# Replacements in a nanobody against a Micrococcales DUF3223 domain-containing protein

The starting design was a 114-residue nanobody that lay against a largely helical face of its target, a DUF3223 domain-containing protein from Micrococcales.

Target sequence: MSITINDESFPSQKAARARAGEILHRHPLMEPITGPDLDFVLALFLQHPRAHQKAGTGLRHFVVGNSLHGPVLNFFVVRTDGTYDDFSIKQCVAAAACNTDTKELR

Starting design: DVQLQESGGGLVQAGGSLRLSCAASGSTSPPRAMGWWRQAPGKEREFVARIFSSGSTGLADSVKGRFTISIDSAENTLALQMNRLKPEDTAVYYCFAYEDALYWGQGTQVTVSS

A model of the two together, with the target as the first chain:
Amino acid sequence: MSITINDESFPSQKAARARAGEILHRHPLMEPITGPDLDFVLALFLQHPRAHQKAGTGLRHFVVGNSLHGPVLNFFVVRTDGTYDDFSIKQCVAAAACNTDTKELR
Amino acid sequence: DVQLQESGGGLVQAGGSLRLSCAASGSTSPPRAMGWWRQAPGKEREFVARIFSSGSTGLADSVKGRFTISIDSAENTLALQMNRLKPEDTAVYYCFAYEDALYWGQGTQVTVSS
């Protein structure tokens, strides 16, 4: 029934995405995310099915940036070699939901 | 730079136990987070467990009640105690740590036979 990210429980994927959206809108673009929000973003990122690939040869920090596919904010990883890539909040939340609720479906 | 070395992998019968360890070197301060990913052949990598510097732990539902994550403060090592192992736990297990950046090791193979 609930989705847990960073020890916070959400009643739906929509609620979890909204929580991530709050973080997107309170950080200056392309500046490292720090403080308590970093714990949430890290917990979210670690759920991503391609987190290891997104981290590349090394992941230094996370930023908020504009998507190339529209006027939508998204999280980006900034790698140790200076390259960067976005990662989908939706995919992270979906992965967390699968990990949380599999026992109920049995 | 933080370097991570996993150990403790191997072949085990279903129902058995293994304890994975991850040694970190080159660190001058406690990492903000440490944990484990795993990747089975032909599957996407999945989160297994993490522990934050606050002591907060989180585990994937597929391993809750069977796996325990901990840090041995005397040895500065991350551990994953894996009990009641199943064939579906077969994977390469990667240790990760987040300090000033995210670091990970090269992985250790765990194979659970039925």

Numbering is sequential along each chain, not by an antibody scheme. Binder Phe52, Phe96 and Tyr98 covered a hydrophobic strip comprising target Leu38, Leu42, Ala43 and Leu46. Binder Trp37 and Arg45 met target His52, while CDR3 hydrogen-bonded to the backbone of target Leu59 and Arg60. All structures and outcomes here were computed, not measured.

## Round 1: p.Arg32Leu

Binder Arg32, in CDR1, formed a salt bridge with target Asp39, touched Leu38 and hydrogen-bonded to the Gly35 backbone. Predicted binding deteriorated sharply after p.Arg32Leu. The nanobody could no longer be placed reliably, probably because leucine could supply neither polar interaction.

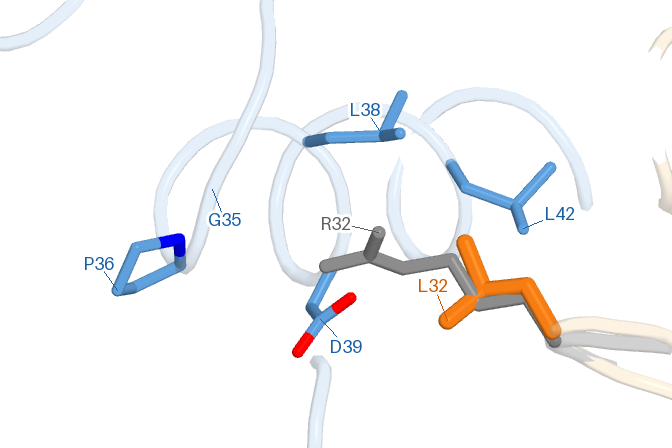
Close-up of p.Arg32Leu, with the old side chain gray, the new one orange and target residues, including Gly35, Leu38 and Asp39, blue. The close-ups each come from a single predicted structure, whose polar contacts are dashed; a bond that most other predictions lack is treated as absent in the text.

## Round 2: p.Arg50Tyr

Binder Arg50, in CDR2, had no consistent target partner. The p.Arg50Tyr variant was expected to bind far more strongly than the running best, and took its place. Tyrosine lay against target Ala43 and Leu46 and hydrogen-bonded to the Asn6 backbone. Its ring presumably suited this nonpolar surface better than a flexible, charged chain.

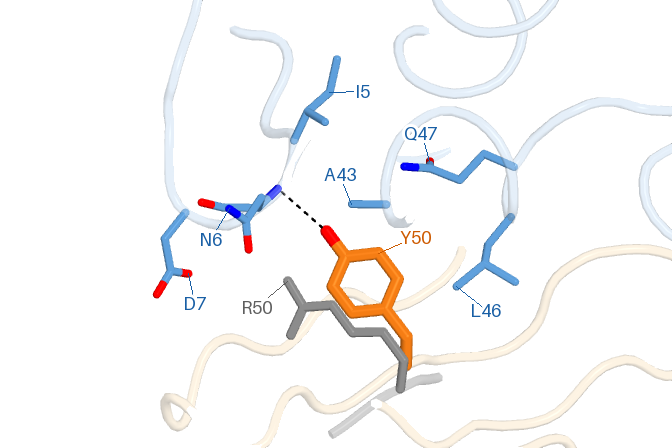
Replacement p.Arg50Tyr with target Asn6, Ala43 and Leu46.

## Round 3: p.Gly58Ala

Binder Gly58, in CDR2, made no lasting target contact. With p.Gly58Ala, the nanobody was predicted to be a better binder, and the replacement was kept. Alanine only grazed target Gln47, but binder Tyr50 now reached that residue, and the binder's Asp61 backbone bonded to target Asn99. Other hydrogen bonds disappeared, including those to target Gly35 and from Tyr50 to target Asn6. The benefit may have come from a stiffer backbone.

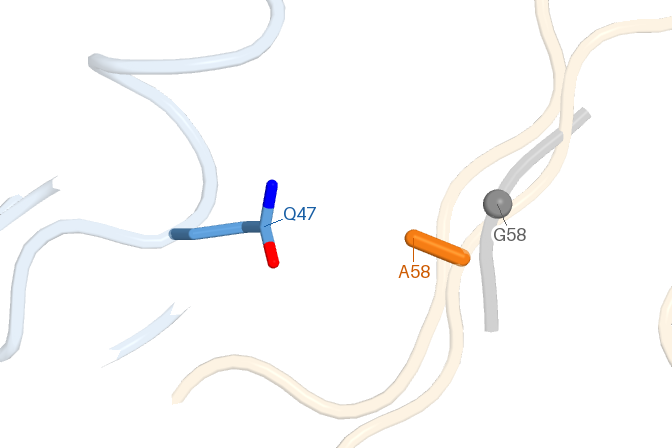
Replacement p.Gly58Ala with target Gln47.

## Round 4: p.Phe52Tyr

Binder Phe52, in CDR2, rested on target Asp39, Leu42 and Ala43. Following p.Phe52Tyr, the modelled complex was less stable. Tyrosine kept target Ala43 and reached Asn6 but left Asp39 and Leu42, suggesting that the hydroxyl shifted the ring from its seat.

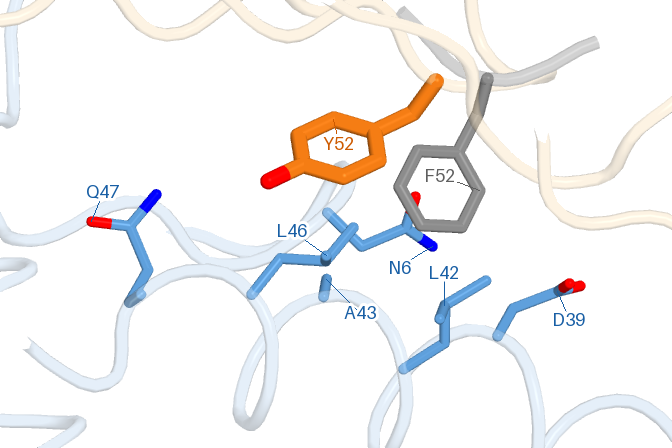
Replacement p.Phe52Tyr with target Asn6, Asp39, Leu42 and Ala43.

## Round 5: p.Tyr50Arg

Binder Tyr50 covered target Ala43, Leu46 and Gln47. Predicted binding fell steeply after the reversion p.Tyr50Arg. Arginine retained only Leu46, supporting the idea that this surface favored a broad ring.

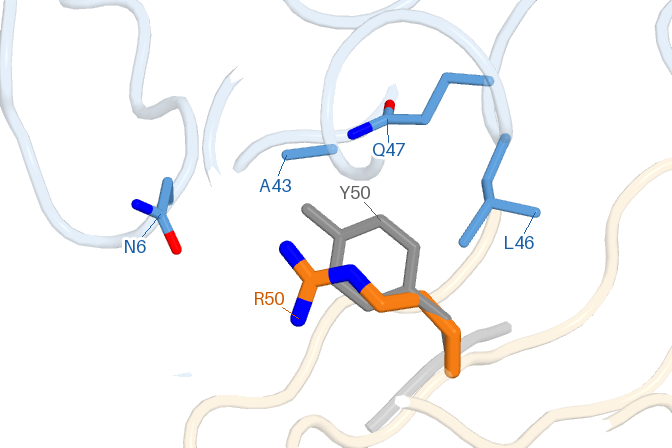
Replacement p.Tyr50Arg with target Ala43, Leu46 and Gln47.

## Round 6: p.Tyr50Ile

Replacement p.Tyr50Ile exchanged the ring over target Ala43, Leu46 and Gln47 for a branched aliphatic chain. The variant was expected to bind much more weakly than the running best. Isoleucine scarcely reached target Leu46, so hydrophobicity without tyrosine's length and flat face appeared insufficient.

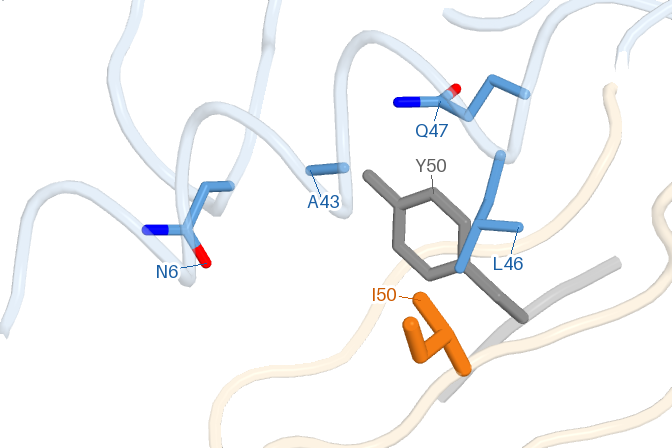
Replacement p.Tyr50Ile with target Ala43, Leu46 and Gln47.

## Round 7: p.Phe52Val

Replacement p.Phe52Val shortened the side chain that met target Asp39, Leu42 and Ala43. The prediction was a poorer binder than the running best. Valine merely brushed target Asn6 and was probably too short to reach the helix, although binder Ala33 gained contact with target Leu42.

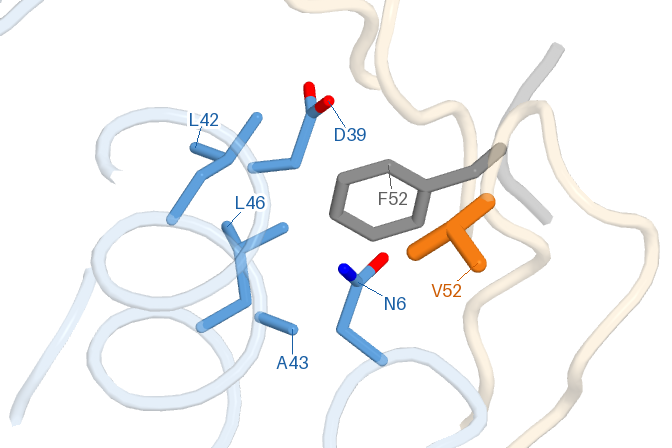
Replacement p.Phe52Val with target Asn6, Asp39, Leu42 and Ala43.

## Round 8: p.Phe96Met

Binder Phe96, in CDR3, leaned on target Leu46. The computed effect of p.Phe96Met was greatly reduced target engagement. Methionine still touched Leu46, but binder Trp104 lost target Ala55 and Thr57, and binder Ala101 lost target Arg60. The rigid ring may have braced the neighboring interface.

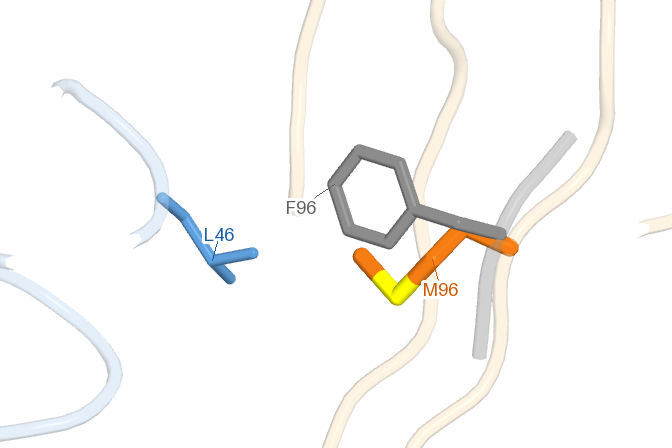
Replacement p.Phe96Met with target Leu46.

## Round 9: p.Phe52His

Replacement p.Phe52His put a smaller, polar ring where phenylalanine contacted target Asp39, Leu42 and Ala43. Afterward, the complex was predicted to be far less stable. Histidine touched and hydrogen-bonded to target Asp39 but gave up Leu42 and Ala43. The new bond apparently could not repay the lost nonpolar contact.

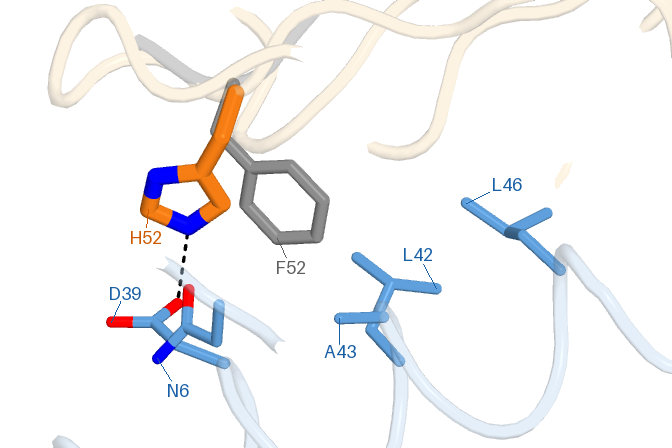
Replacement p.Phe52His with target Asp39, Leu42 and Ala43.

## Round 10: p.Arg32Leu

Replacement p.Arg32Leu recurred, now alongside binder Tyr50 and Ala58. Here arginine lay along target Leu38, Asp39 and Leu42, retaining its salt bridge to Asp39. Predicted binding deteriorated severely. Again no dependable placement emerged, suggesting that the changes in CDR2 had not made the charge pair dispensable.

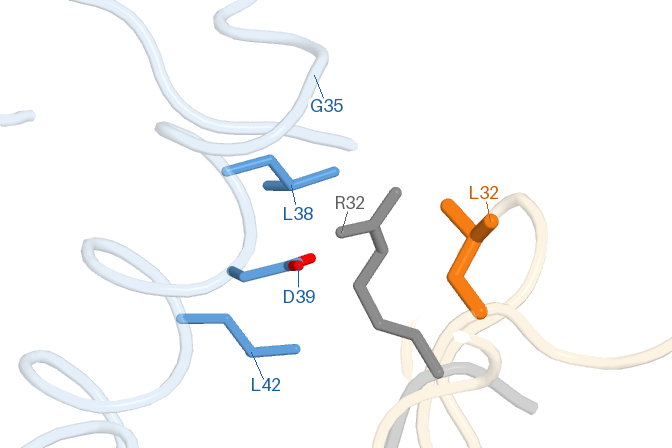
Replacement p.Arg32Leu with target Leu38, Asp39 and Leu42.

## Round 11: p.Ala101Ser

Binder Ala101, in CDR3, touched target Arg60. The p.Ala101Ser variant was expected to bind on par with the running best, and was not kept. Serine preserved the contact, and binder Trp104 gained target Gly56. Either small side chain seemed to fit, with no evident benefit from the hydroxyl.

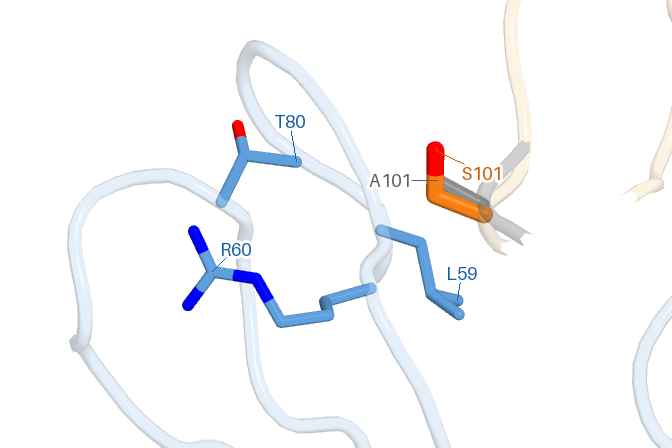
Replacement p.Ala101Ser with target Leu59, Arg60 and Thr80.

## Round 12: p.Tyr50Met

Replacement p.Tyr50Met substituted a flexible, nonpolar chain for the ring spanning target Ala43, Leu46 and Gln47. This was predicted to give a much poorer binder. Methionine held Ala43 and Leu46 but missed Gln47, and binder Asp61 lost its bond to target Asn99. Reaching the hydrophobic residues alone was apparently not enough.

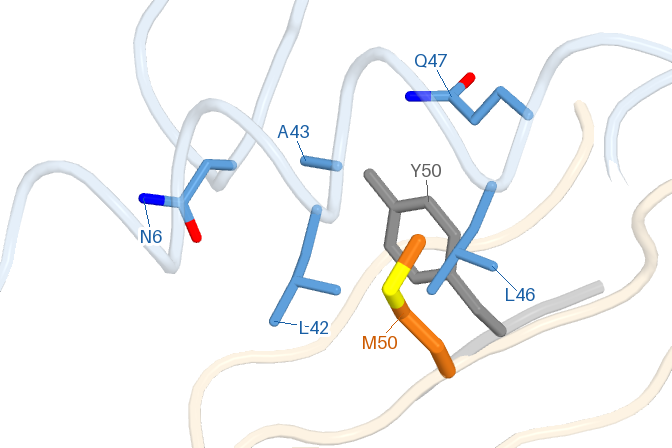
Replacement p.Tyr50Met with target Ala43, Leu46 and Gln47.

## Round 13: p.Ser56Arg

Binder Ser56, in CDR2, hydrogen-bonded to target Asp7. With p.Ser56Arg, modelled engagement dropped far below that of the running best. Arginine traded that bond for one to target Asn6 and a salt bridge with Asp39. Meanwhile, binder Arg32 lost its close fit against target Asp39, and binder Tyr50 left target Gln47. The bulky cation may have competed with Arg32 and disturbed CDR2.

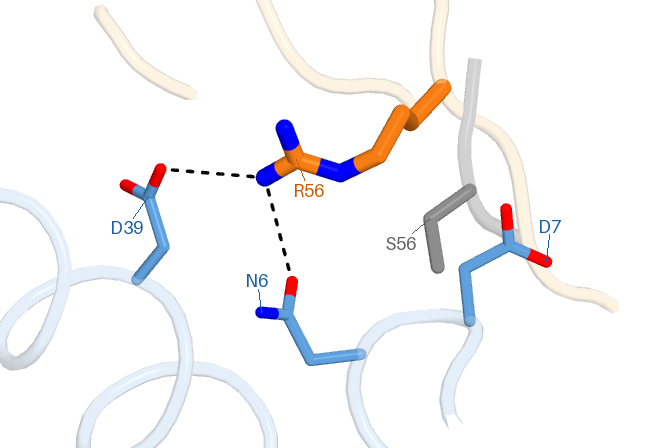
Replacement p.Ser56Arg with target Asn6, Asp7 and Asp39.

## Round 14: p.Ala33Val and p.Phe96Tyr

Binder Ala33, in CDR1, lightly touched target Leu42 and Leu46, while binder Phe96 rested against the latter. Following p.Ala33Val and p.Phe96Tyr, the modelled complex was more stable, and both were carried forward. Both new residues contacted target Leu46, and binder Tyr50 gained a hydrogen bond to target Gln47, although CDR3 lost some contact with target Arg60 and Phe62. Tighter enclosure of Leu46 was a plausible cause, but neither replacement could be credited alone.

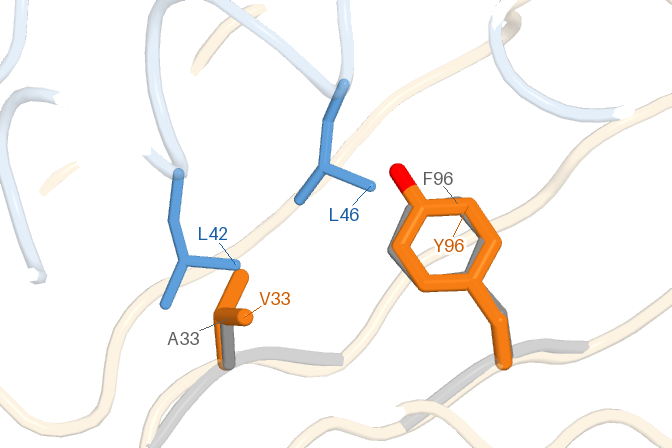
Replacements p.Ala33Val and p.Phe96Tyr with target Leu42 and Leu46.

## Round 15: p.Val33Ile and p.Tyr96Asn

Binder Val33 and Tyr96 both met target Leu46. After p.Val33Ile and p.Tyr96Asn, predicted binding deteriorated greatly. No trustworthy arrangement remained from which to read contacts. Crowding by isoleucine, loss of the aromatic ring, or both could have been responsible.

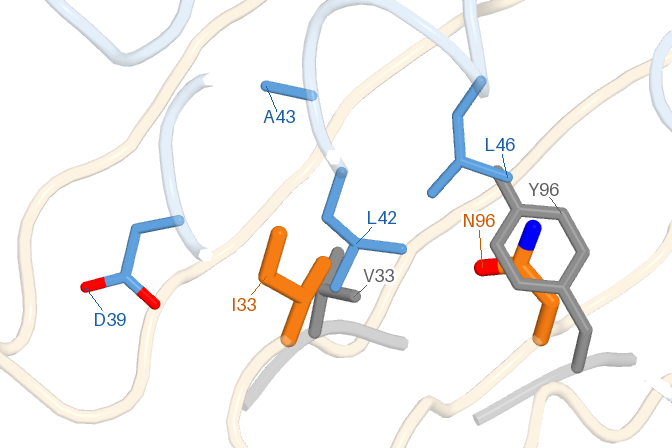
Replacements p.Val33Ile and p.Tyr96Asn with target Leu42, Ala43 and Leu46.

## Round 16: p.Tyr50His

Binder Tyr50 covered target Ala43, Leu46 and Gln47, hydrogen-bonding to the last. The p.Tyr50His variant was expected to bind more weakly than the running best. Histidine stayed against Ala43 and Gln47 but lost Leu46 and the hydrogen bond. Its smaller ring perhaps partly mimicked tyrosine, which would explain a milder setback than with arginine, isoleucine or methionine.

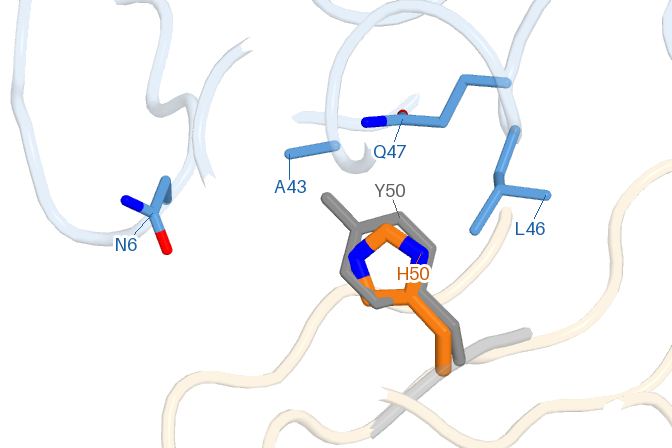
Replacement p.Tyr50His with target Ala43, Leu46 and Gln47.

## The design with p.Ala33Val, p.Arg50Tyr, p.Gly58Ala and p.Phe96Tyr

The overall best came from round 14. It had a confidently modelled interface and was predicted to bind far better than the starting design.

Final design: DVQLQESGGGLVQAGGSLRLSCAASGSTSPPRVMGWWRQAPGKEREFVAYIFSSGSTALADSVKGRFTISIDSAENTLALQMNRLKPEDTAVYYCYAYEDALYWGQGTQVTVSS

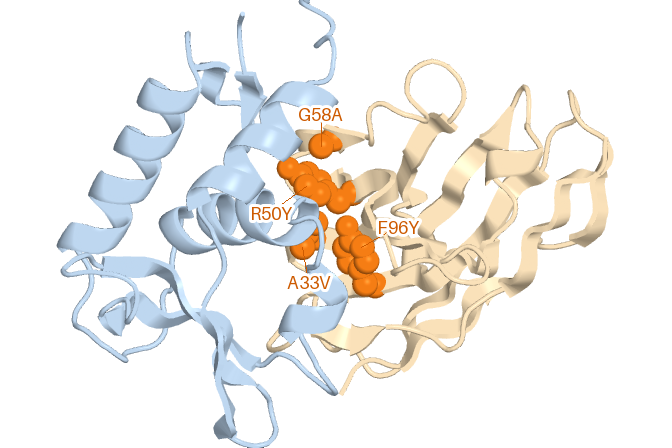
The whole final complex, with the target pale blue, the binder pale orange and side chains differing from the start as orange spheres.

## What the target wanted from a binder

The predictions favored aromatic cover for the helix bearing target Leu42, Ala43, Leu46 and Gln47. That meant tyrosine at binder position 50, phenylalanine at 52 and a ring at 96, best as Tyr96 paired with Val33. They also favored binder Arg32 opposite target Asp39, binder Ser56 beside target Asp7, and alanine over glycine at binder position 58, while position 101 accepted alanine or serine. Framework contacts with target His52 and CDR3 bonds to the target's Leu59 and Arg60 backbone persisted but went untested.

The predictions disfavored removing binder Arg32, exchanging the interface rings for smaller or flexible side chains, adding a hydroxyl to binder Phe52, and gaining a polar bond to target Asp39 at the expense of existing packing.